# Exploring a minibinder against a PAS domain-containing protein

The target is a PAS domain-containing protein from Burkholderiales.

Target sequence: MAPVDSEDSDPGLARELDLMMQFLHLAPVGLLRVDRAGTIVLMNPTAAQLLALLGLGREAPGRLPNLFDLTDRVAPDIRTLVSLFNDDSGVVLDKYRVLLDKADAGGRPAGAPIALGITALRLPADPDSLMVVVTDESSTVRLQRLQSQWLR

Starting binder sequence: SKSLEIFEKASRKLEEAKDSKDVRKDIREALKEYQREMKEAGFDYSSENLILLWGIVQQVLSILKNQ

A model of the two together, with the target as the first chain:
């Protein structure tokens, strides 16, 4: 009976990386890597779906997707907070809330709130990269607004 | 946090692997230990843990690209 986990000098590393990358690809949150200019260099499918709410895919011809460009209209402080972070590592944004409130020309609310949470870290081994998680916070915001009305 | 401690240990071992005689073996050993320690800690897939895992993968790919 051969052991299932027998030693494997070379294919073992590639297999481990592939499993980790598949796991991150399927994650139910948006994952992306961003350079110092804000250019998105890698993202999983969930990140693409959530960032589409900020206009991903509608870039001017010849422009690469850029996180700061996507967030500037609704959360311009993100660019500033990232630029002010001077350490090589640490938490840059801690579930920074981005509200996507649309009002039509008549000022009416566009519907239920849509909200994203943006968490960003710099890690010591790659200080030129910003590692970002994007979460859908819409239900959380909706509950928080109802709680405010109830406990007022 | 416990997750950050486990990450920092793994990240340091990966940096040491850059100068080792068998870079790929040392990377694999660091990743196995990371996975074992995260399992023992009762790993959940919080945003912190996912960013740290993403960071580990990016660090490994960077090392392999520059070797």
């Amino acid at each position: 009976m051969a052991p299932v986990d027998s030693e494997d000098s070379d294919p073992g590393l590639a297999r481990e990386l592939d499993l980790m990358m598949q796991f991150l690809h399927l994650a139910p949150v948006g994952l992306l890597r961003v350079d110092r200019a804000g250019t998105i260099v890698l993202m999983n499918p969930t990140a693409a779906q959530l960032l589409a709410l900020l206009g991903l895919g509608r870039e001017a011809p010849g422009r690469l997707p850029n996180l700061f460009d996507l967030t500037d209209r609704v959360a311009p402080d993100i660019r500033t907070l990232v630029s002010l972070f001077n350490d090589d590592s640490g938490v840059v944004l801690d579930k920074y809330r981005v509200l996507l409130d649309k009002a039509d020309a008549g000022g009416r609310p566009a519907g239920a709130p849509i909200a994203l949470g943006i968490t960003a870290l710099r890690l010591p081994a790659d200080p030129d990269s910003l590692m970002v998680v994007v979460t859908d916070e819409s239900s959380t915001v909706r509950l928080q607004r109802l709680q405010s009305q109830w406990l007022r | 946090s416990k997750s950050l401690e486990i990450f920092e240990k793994a990240s340091r071992k990966l940096e040491e692997a850059k100068d080792s005689k068998d870079v790929r073996k040392d990377i694999r050993e660091a990743l196995k230990e990371y996975q074992r320690e995260m399992k023992e800690a009762g790993f959940d897939y919080s945003s912190e843990n996912l960013i740290l895992l993403w960071g580990i993968v990016q660090q490994v790919l960077s090392i392999l690209k520059n070797q």

Every structure and effect described here comes from computational prediction, not from measurement.

## Step 1: Position 35

Q: In the binder's second helix, Q35 grazes the target's E16 and M20. What happens to binding with Q to F at position 35?

A: Binding probably deteriorates, so the starting design stays. F35 rests against M20, but binder V57 loses contact with target L24. A bulky ring may suit this spot beside acidic E16 less well than a polar amide.

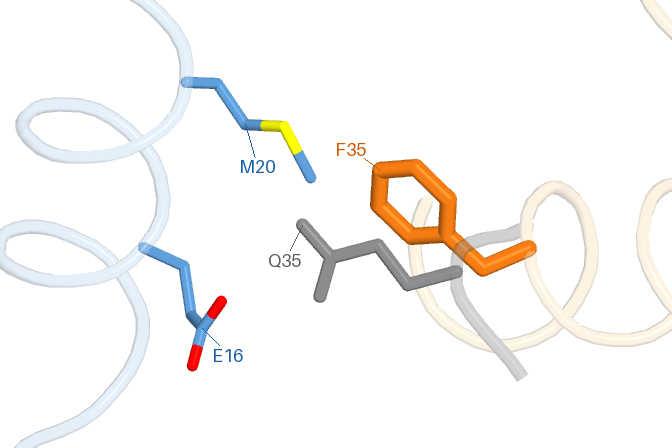
Q to F at position 35 near target E16 and M20, with the old side chain gray, the new one orange and target residues blue. The close-ups each come from a single predicted structure, whose polar contacts are dashed; the discussion ignores those that don't recur across predictions.

## Step 2: Position 47

Q: Binder S47, in the third helix, brushes the target's V133 and T135. Does S to P at position 47 make the binder stickier?

A: No, it is predicted to be about equally sticky, and S47 stays. Proline sits more snugly against both residues, to no evident benefit.

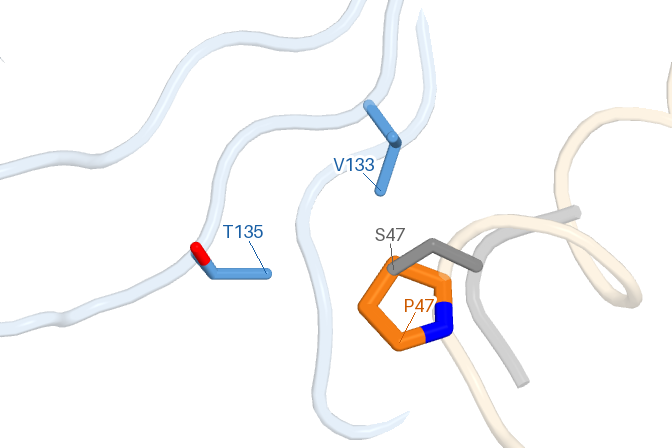
S to P at position 47, with target V133 and T135.

## Step 3: Position 54

Q: Binder W54, in the third helix, lies against the target's hydrophobic L24, L31, L32, L42 and M131. If you try W to V at position 54, what would you anticipate?

A: Essentially no change in predicted binding, so W54 remains. Valine reaches only L24 and M131, and binder V57 loses target L24. Tryptophan's extra reach may be offset by an imperfect fit.

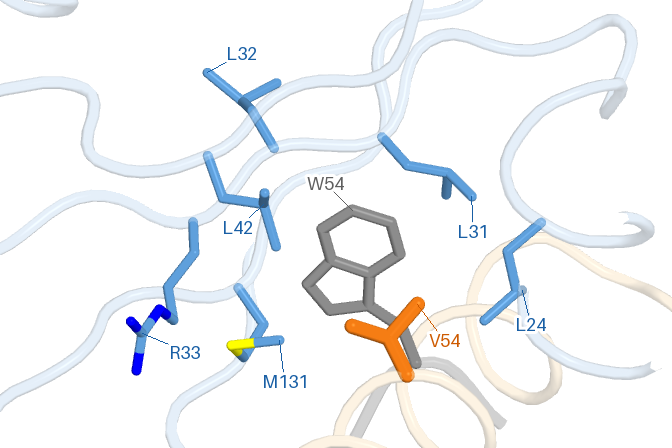
W to V at position 54, with target L24, L31, L32, R33, L42 and M131.

## Step 4: Position 51

Q: Binder I51, in the third helix, nestles against the target's T119, L121, M131 and V133. Is I to N at position 51 bad news for binding?

A: Yes, predicted binding suffers badly, and I51 stays. The variant cannot be placed reliably on the target. Burying a polar amide against this largely nonpolar strand surface probably costs water contacts that nothing replaces.

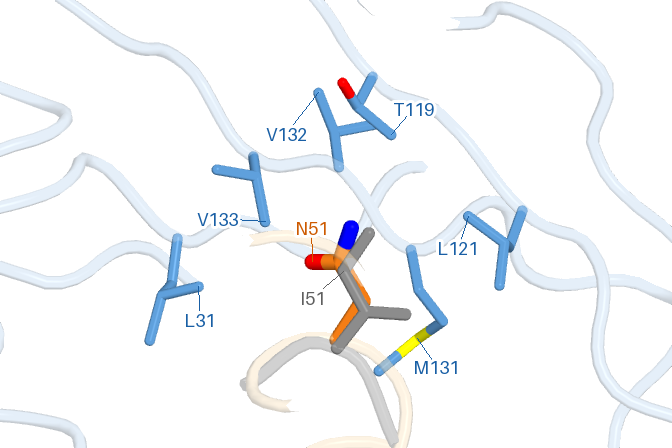
I to N at position 51, laid onto the earlier design's pose, with target T119, L121, M131 and V133.

## Step 5: Position 55

Q: Binder G55, in the third helix, only skims the target's L123 and M131. What happens to binding with G to E at position 55?

A: Binding probably deteriorates sharply, so glycine is kept. No dependable bound arrangement emerges. Glycine has no side chain and may let the helix approach closely, whereas glutamate would push bulk and charge toward nonpolar residues.

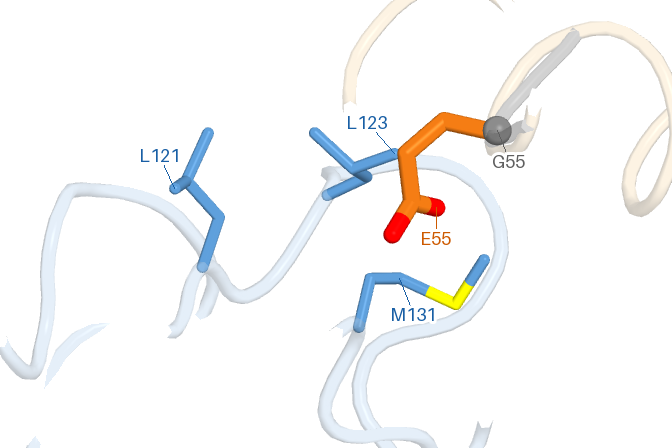
G to E at position 55, laid onto the earlier design's pose, with target L121, L123 and M131.

## Step 6: Position 24

Q: Binder R24, in the second helix, forms a salt bridge with the target's D10 and leans on its L13. Does R to K at position 24 make the binder stickier?

A: No, predicted stickiness is about equal, and R24 stays. Lysine keeps the L13 contact but loses the salt bridge, suggesting that this charge pair contributes little.

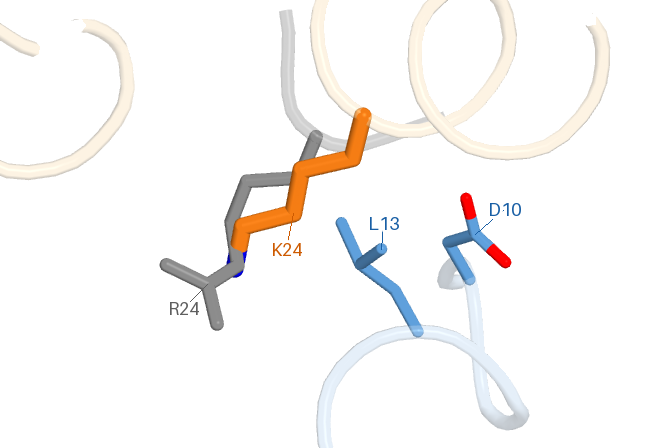
R to K at position 24, with target D10 and L13.

## Step 7: Position 28

Q: Binder R28, in the second helix, rests on the target's G12. What would you anticipate from R to G at position 28?

A: Essentially no change is predicted, and R28 is retained. Glycine just grazes target L13, while binder Q35 settles against target M20. The arginine side chain seems dispensable in this design.

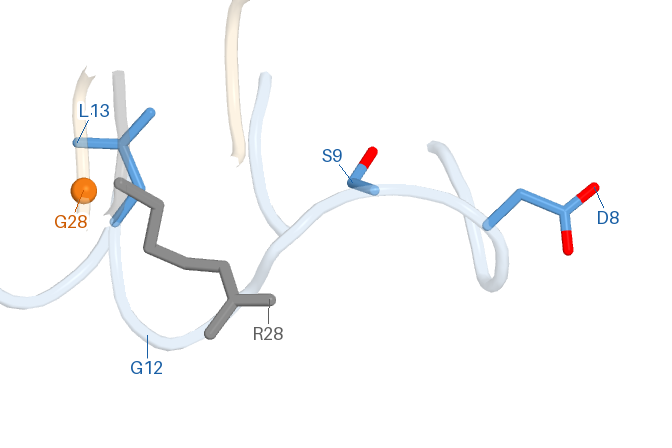
R to G at position 28, with target D8, S9, G12 and L13.

## Step 8: Position 22

Q: Binder D22 sits in a loop and has no lasting contact with the target. Is D to V at position 22 bad news for binding?

A: No, good news: predicted binding rises, and this becomes the best design so far. V22 touches target D8 only lightly, but neighboring binder V23 gains a backbone hydrogen bond to it. Removing a negative charge may let the target's acidic N-terminal stretch come closer.

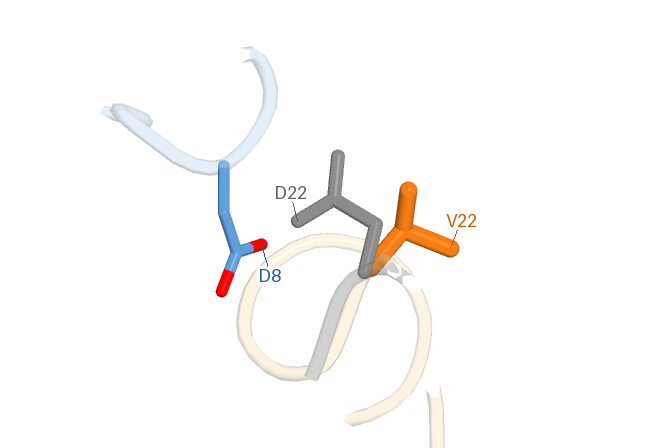
D to V at position 22, with target D8.

## Step 9: Position 47

Q: In the design carrying V22, binder S47 lies against the target's V133. What happens to binding with S to P at position 47 now?

A: Binding probably stays level, and serine remains. Proline keeps V133 and adds target T135. It is compact and often tolerated near the start of a helix, which may explain the easy exchange.

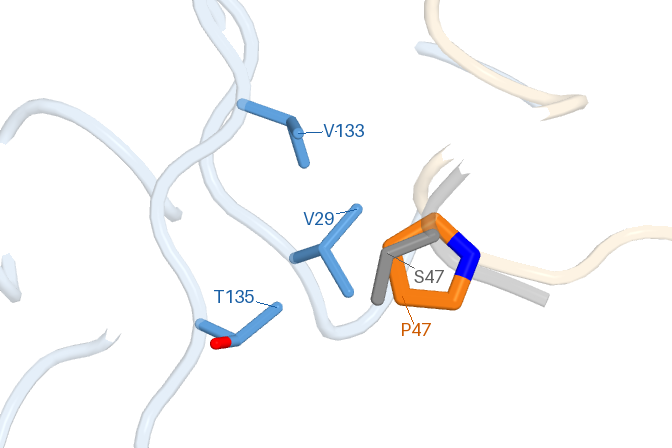
S to P at position 47, with target V29, V133 and T135.

## Step 10: Position 54

Q: In the best design so far, binder W54 contacts the target's L24, L31, L42 and M131. Does W to F at position 54 make the binder stickier?

A: Yes, it is predicted to be stickier, and F54 is carried forward with V22. Phenylalanine keeps those contacts and adds target L32. Its wholly nonpolar ring, smaller than tryptophan's but longer than valine's side chain, may fill the pocket without crowding it.

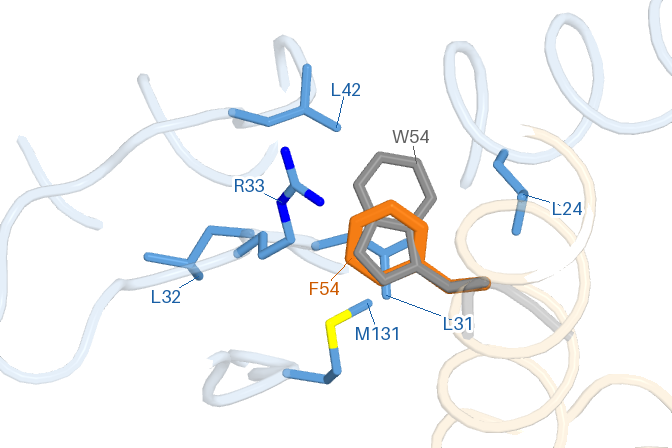
W to F at position 54, with target L24, L31, L32, R33, L42 and M131.

## Step 11: Position 47

Q: Binder S47 still sits against the target's V133. If you try S to E at position 47, what outcome would you anticipate?

A: A steep decline in predicted binding, so serine stays. The modelled complex becomes too uncertain to read. A site that accepts compact, uncharged serine and proline may be unable to house a longer, charged side chain beside V133.

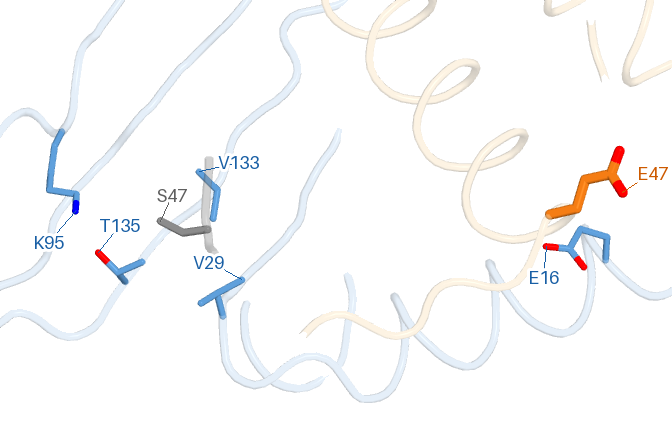
S to E at position 47, laid onto the earlier design's pose, with target E16, V29, K95, V133 and T135.

## Step 12: Position 47

Q: With F54 in place and binder S47 touching the target's V133, is S to P at position 47 bad news for binding?

A: No, the prediction is neutral, and S47 stays. Proline contacts V133 and T135. Elsewhere, binder L53 gains target M20, while binder R24 loses a salt bridge with target D8; these shifts may cancel or simply matter little.

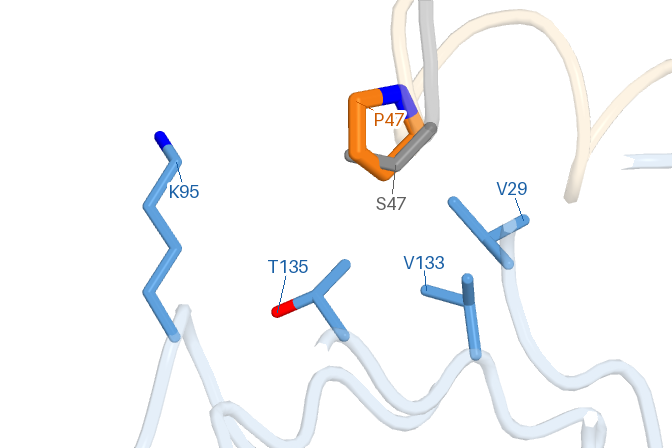
S to P at position 47, with target V29, K95, V133 and T135.

## Step 13: Position 27

Q: Binder I27, in the second helix, presses against the target's L13. What happens to binding with I to L at position 27?

A: Binding probably stays level, so I27 is kept. Leucine makes the same contact, suggesting that either branching pattern serves at this size and hydrophobicity.

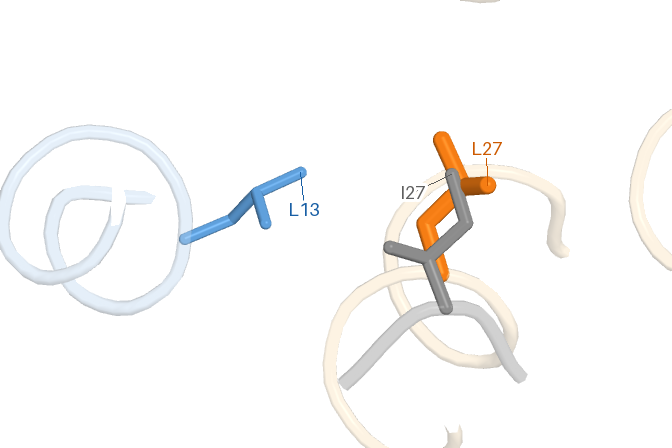
I to L at position 27, with target L13.

## Step 14: Position 54

Q: Binder F54 is surrounded by the target's L24, L31, L32, L42 and M131. Does F to V at position 54 make the binder stickier?

A: No, it is predicted to be less sticky, and F54 stays. Valine retains only L24 and M131. Binder S47, I51 and L53 gain target T119, L123 and M20 respectively, while binder Q59 loses target A125. Those gains apparently cannot make up for an underfilled pocket. Valine matching tryptophan yet trailing phenylalanine suggests that fit matters more than size alone.

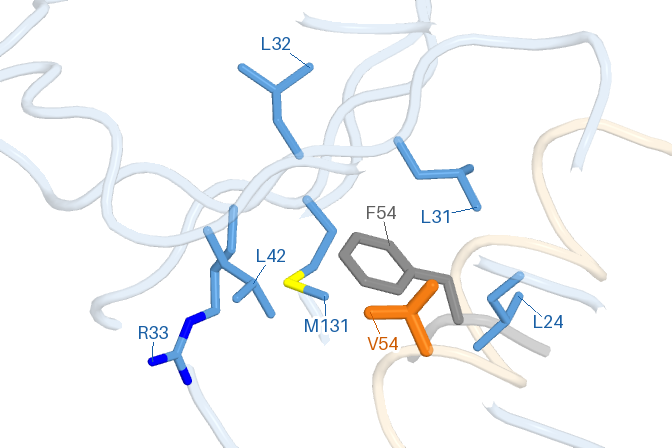
F to V at position 54, with target L24, L31, L32, R33, L42 and M131.

## Step 15: Position 31

Q: The binder's own L31, in its second helix, lies against the target's M20. What would you anticipate from L to H at position 31?

A: A large predicted decline, so leucine stays. Histidine only brushes target E16 and M20. Binder R24 loses both its salt bridge with target D8 and its contact with target L13, although binder L53 gains M20. The polar ring probably replaces leucine poorly and may unsettle how this helix sits.

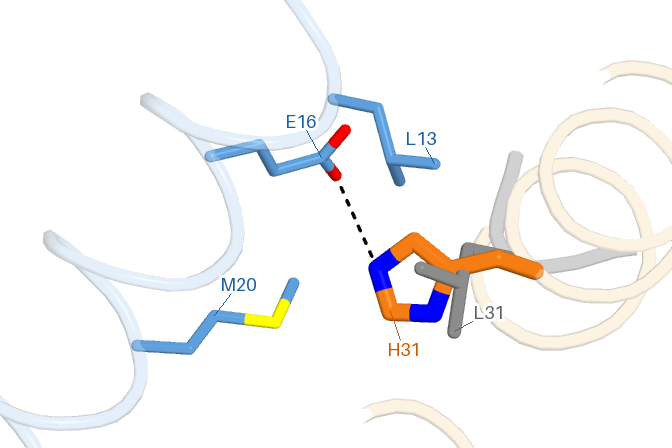
L to H at position 31, with target L13, E16 and M20.

## Step 16: Position 50

Q: Binder L50, in the third helix, touches the target's F23. Is L to H at position 50 bad news for binding?

A: No, it is neutral for predicted binding, and L50 remains. Histidine keeps F23 and also reaches the target's A27, V29 and L31, while binder L53 gains target M20. The wider contact may merely offset the cost of a more polar side chain.

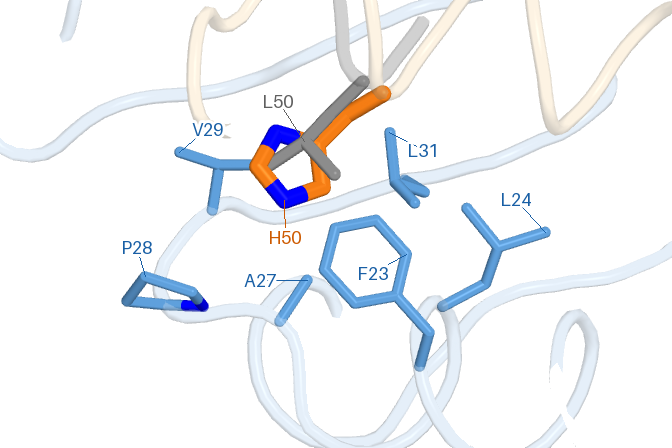
L to H at position 50, with target F23, L24, A27, P28, V29 and L31.

## Step 17: Position 57

Q: Binder V57, in the third helix, fits against the target's M20, M21 and L24. What happens to binding with V to I at position 57?

A: Binding probably deteriorates, so valine is kept. Isoleucine holds M20 and L24 but loses M21, and binder Q58 comes to rest against target R33. The extra carbon may be too much for a snug space against the target's helix.

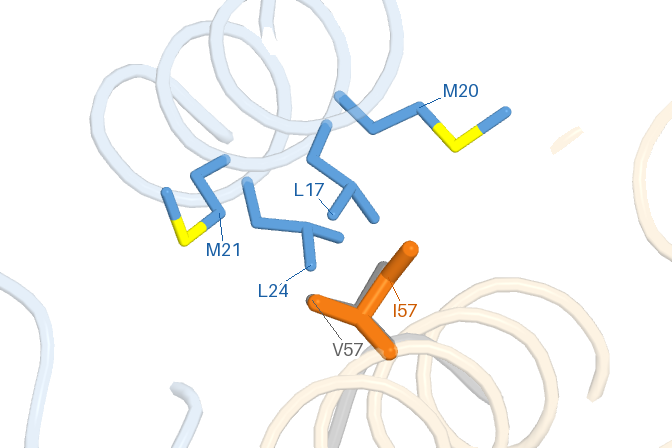
V to I at position 57, with target L17, M20, M21 and L24.

## Step 18: Position 22

Q: In the best design so far, the binder's loop residue V22 contacts the target's E7. Does V to I at position 22 make the binder stickier?

A: No, it is predicted to be about equally sticky, and V22 stays. Isoleucine makes no persistent target contact. This supports the idea that the earlier gain comes from losing aspartate more than from any particular side-chain contact.

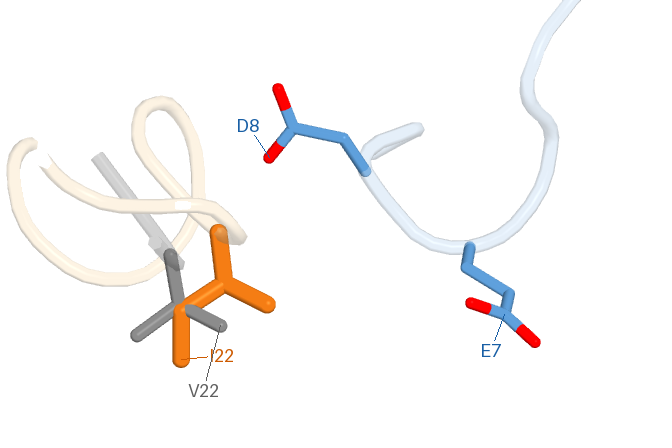
V to I at position 22, with target E7 and D8.

## Step 19: Position 48

Q: Binder E48, in the third helix, makes only glancing contact with the target's K95. If you try E to I at position 48, what would you anticipate?

A: An improvement in predicted binding, and I48 is carried forward. Isoleucine settles against target L121, while binder S47 and I51 both gain target T119. Extending the hydrophobic face across the target's strands appears to be worth more than a loose pairing of charges.

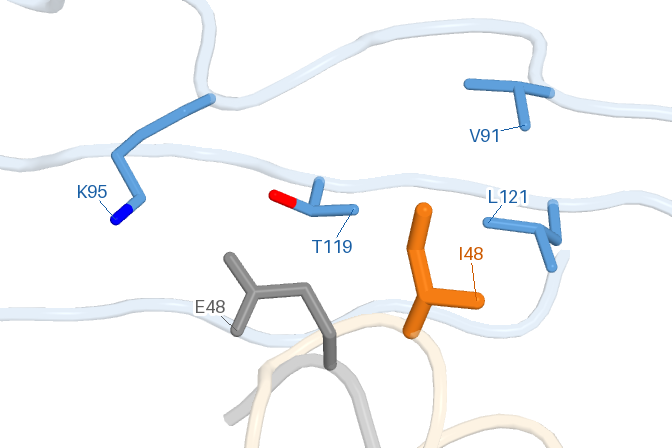
E to I at position 48, with target V91, K95, T119 and L121.

## The final design and what this target wants

The best design overall combines D to V at position 22, W to F at position 54 and E to I at position 48. Its modelled interface is confident, and it is predicted to bind far better than the starting design.

Final binder sequence: SKSLEIFEKASRKLEEAKDSKVVRKDIREALKEYQREMKEAGFDYSSINLILLFGIVQQVLSILKNQ

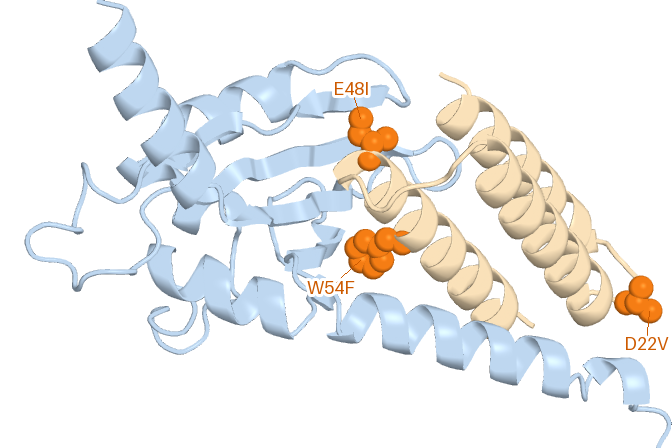
The final complex, with the target pale blue, the binder pale orange and side chains that differ from the start as orange spheres.

The predictions favor a closely fitted hydrophobic face on the binder's third helix. Binder I48 and I51 cover the target's strands around L121, F54 fills the pocket lined by target L24, L31, L32, L42 and M131, and V57 fits against target M20 and L24. In the second helix, leucine is favored at position 31, against target M20. An uncharged residue suits loop position 22, near the target's acidic E7 and D8. Binder positions 24, 27, 28 and 50 tolerate the substitutions tried, and position 47 accepts compact serine or proline.

The predictions argue most strongly against polar replacements for the binder's L31 and I51, and against glutamate at positions 47 and 55. They also discourage added bulk at positions 35 and 57, and prefer phenylalanine at position 54 to either larger tryptophan or smaller valine.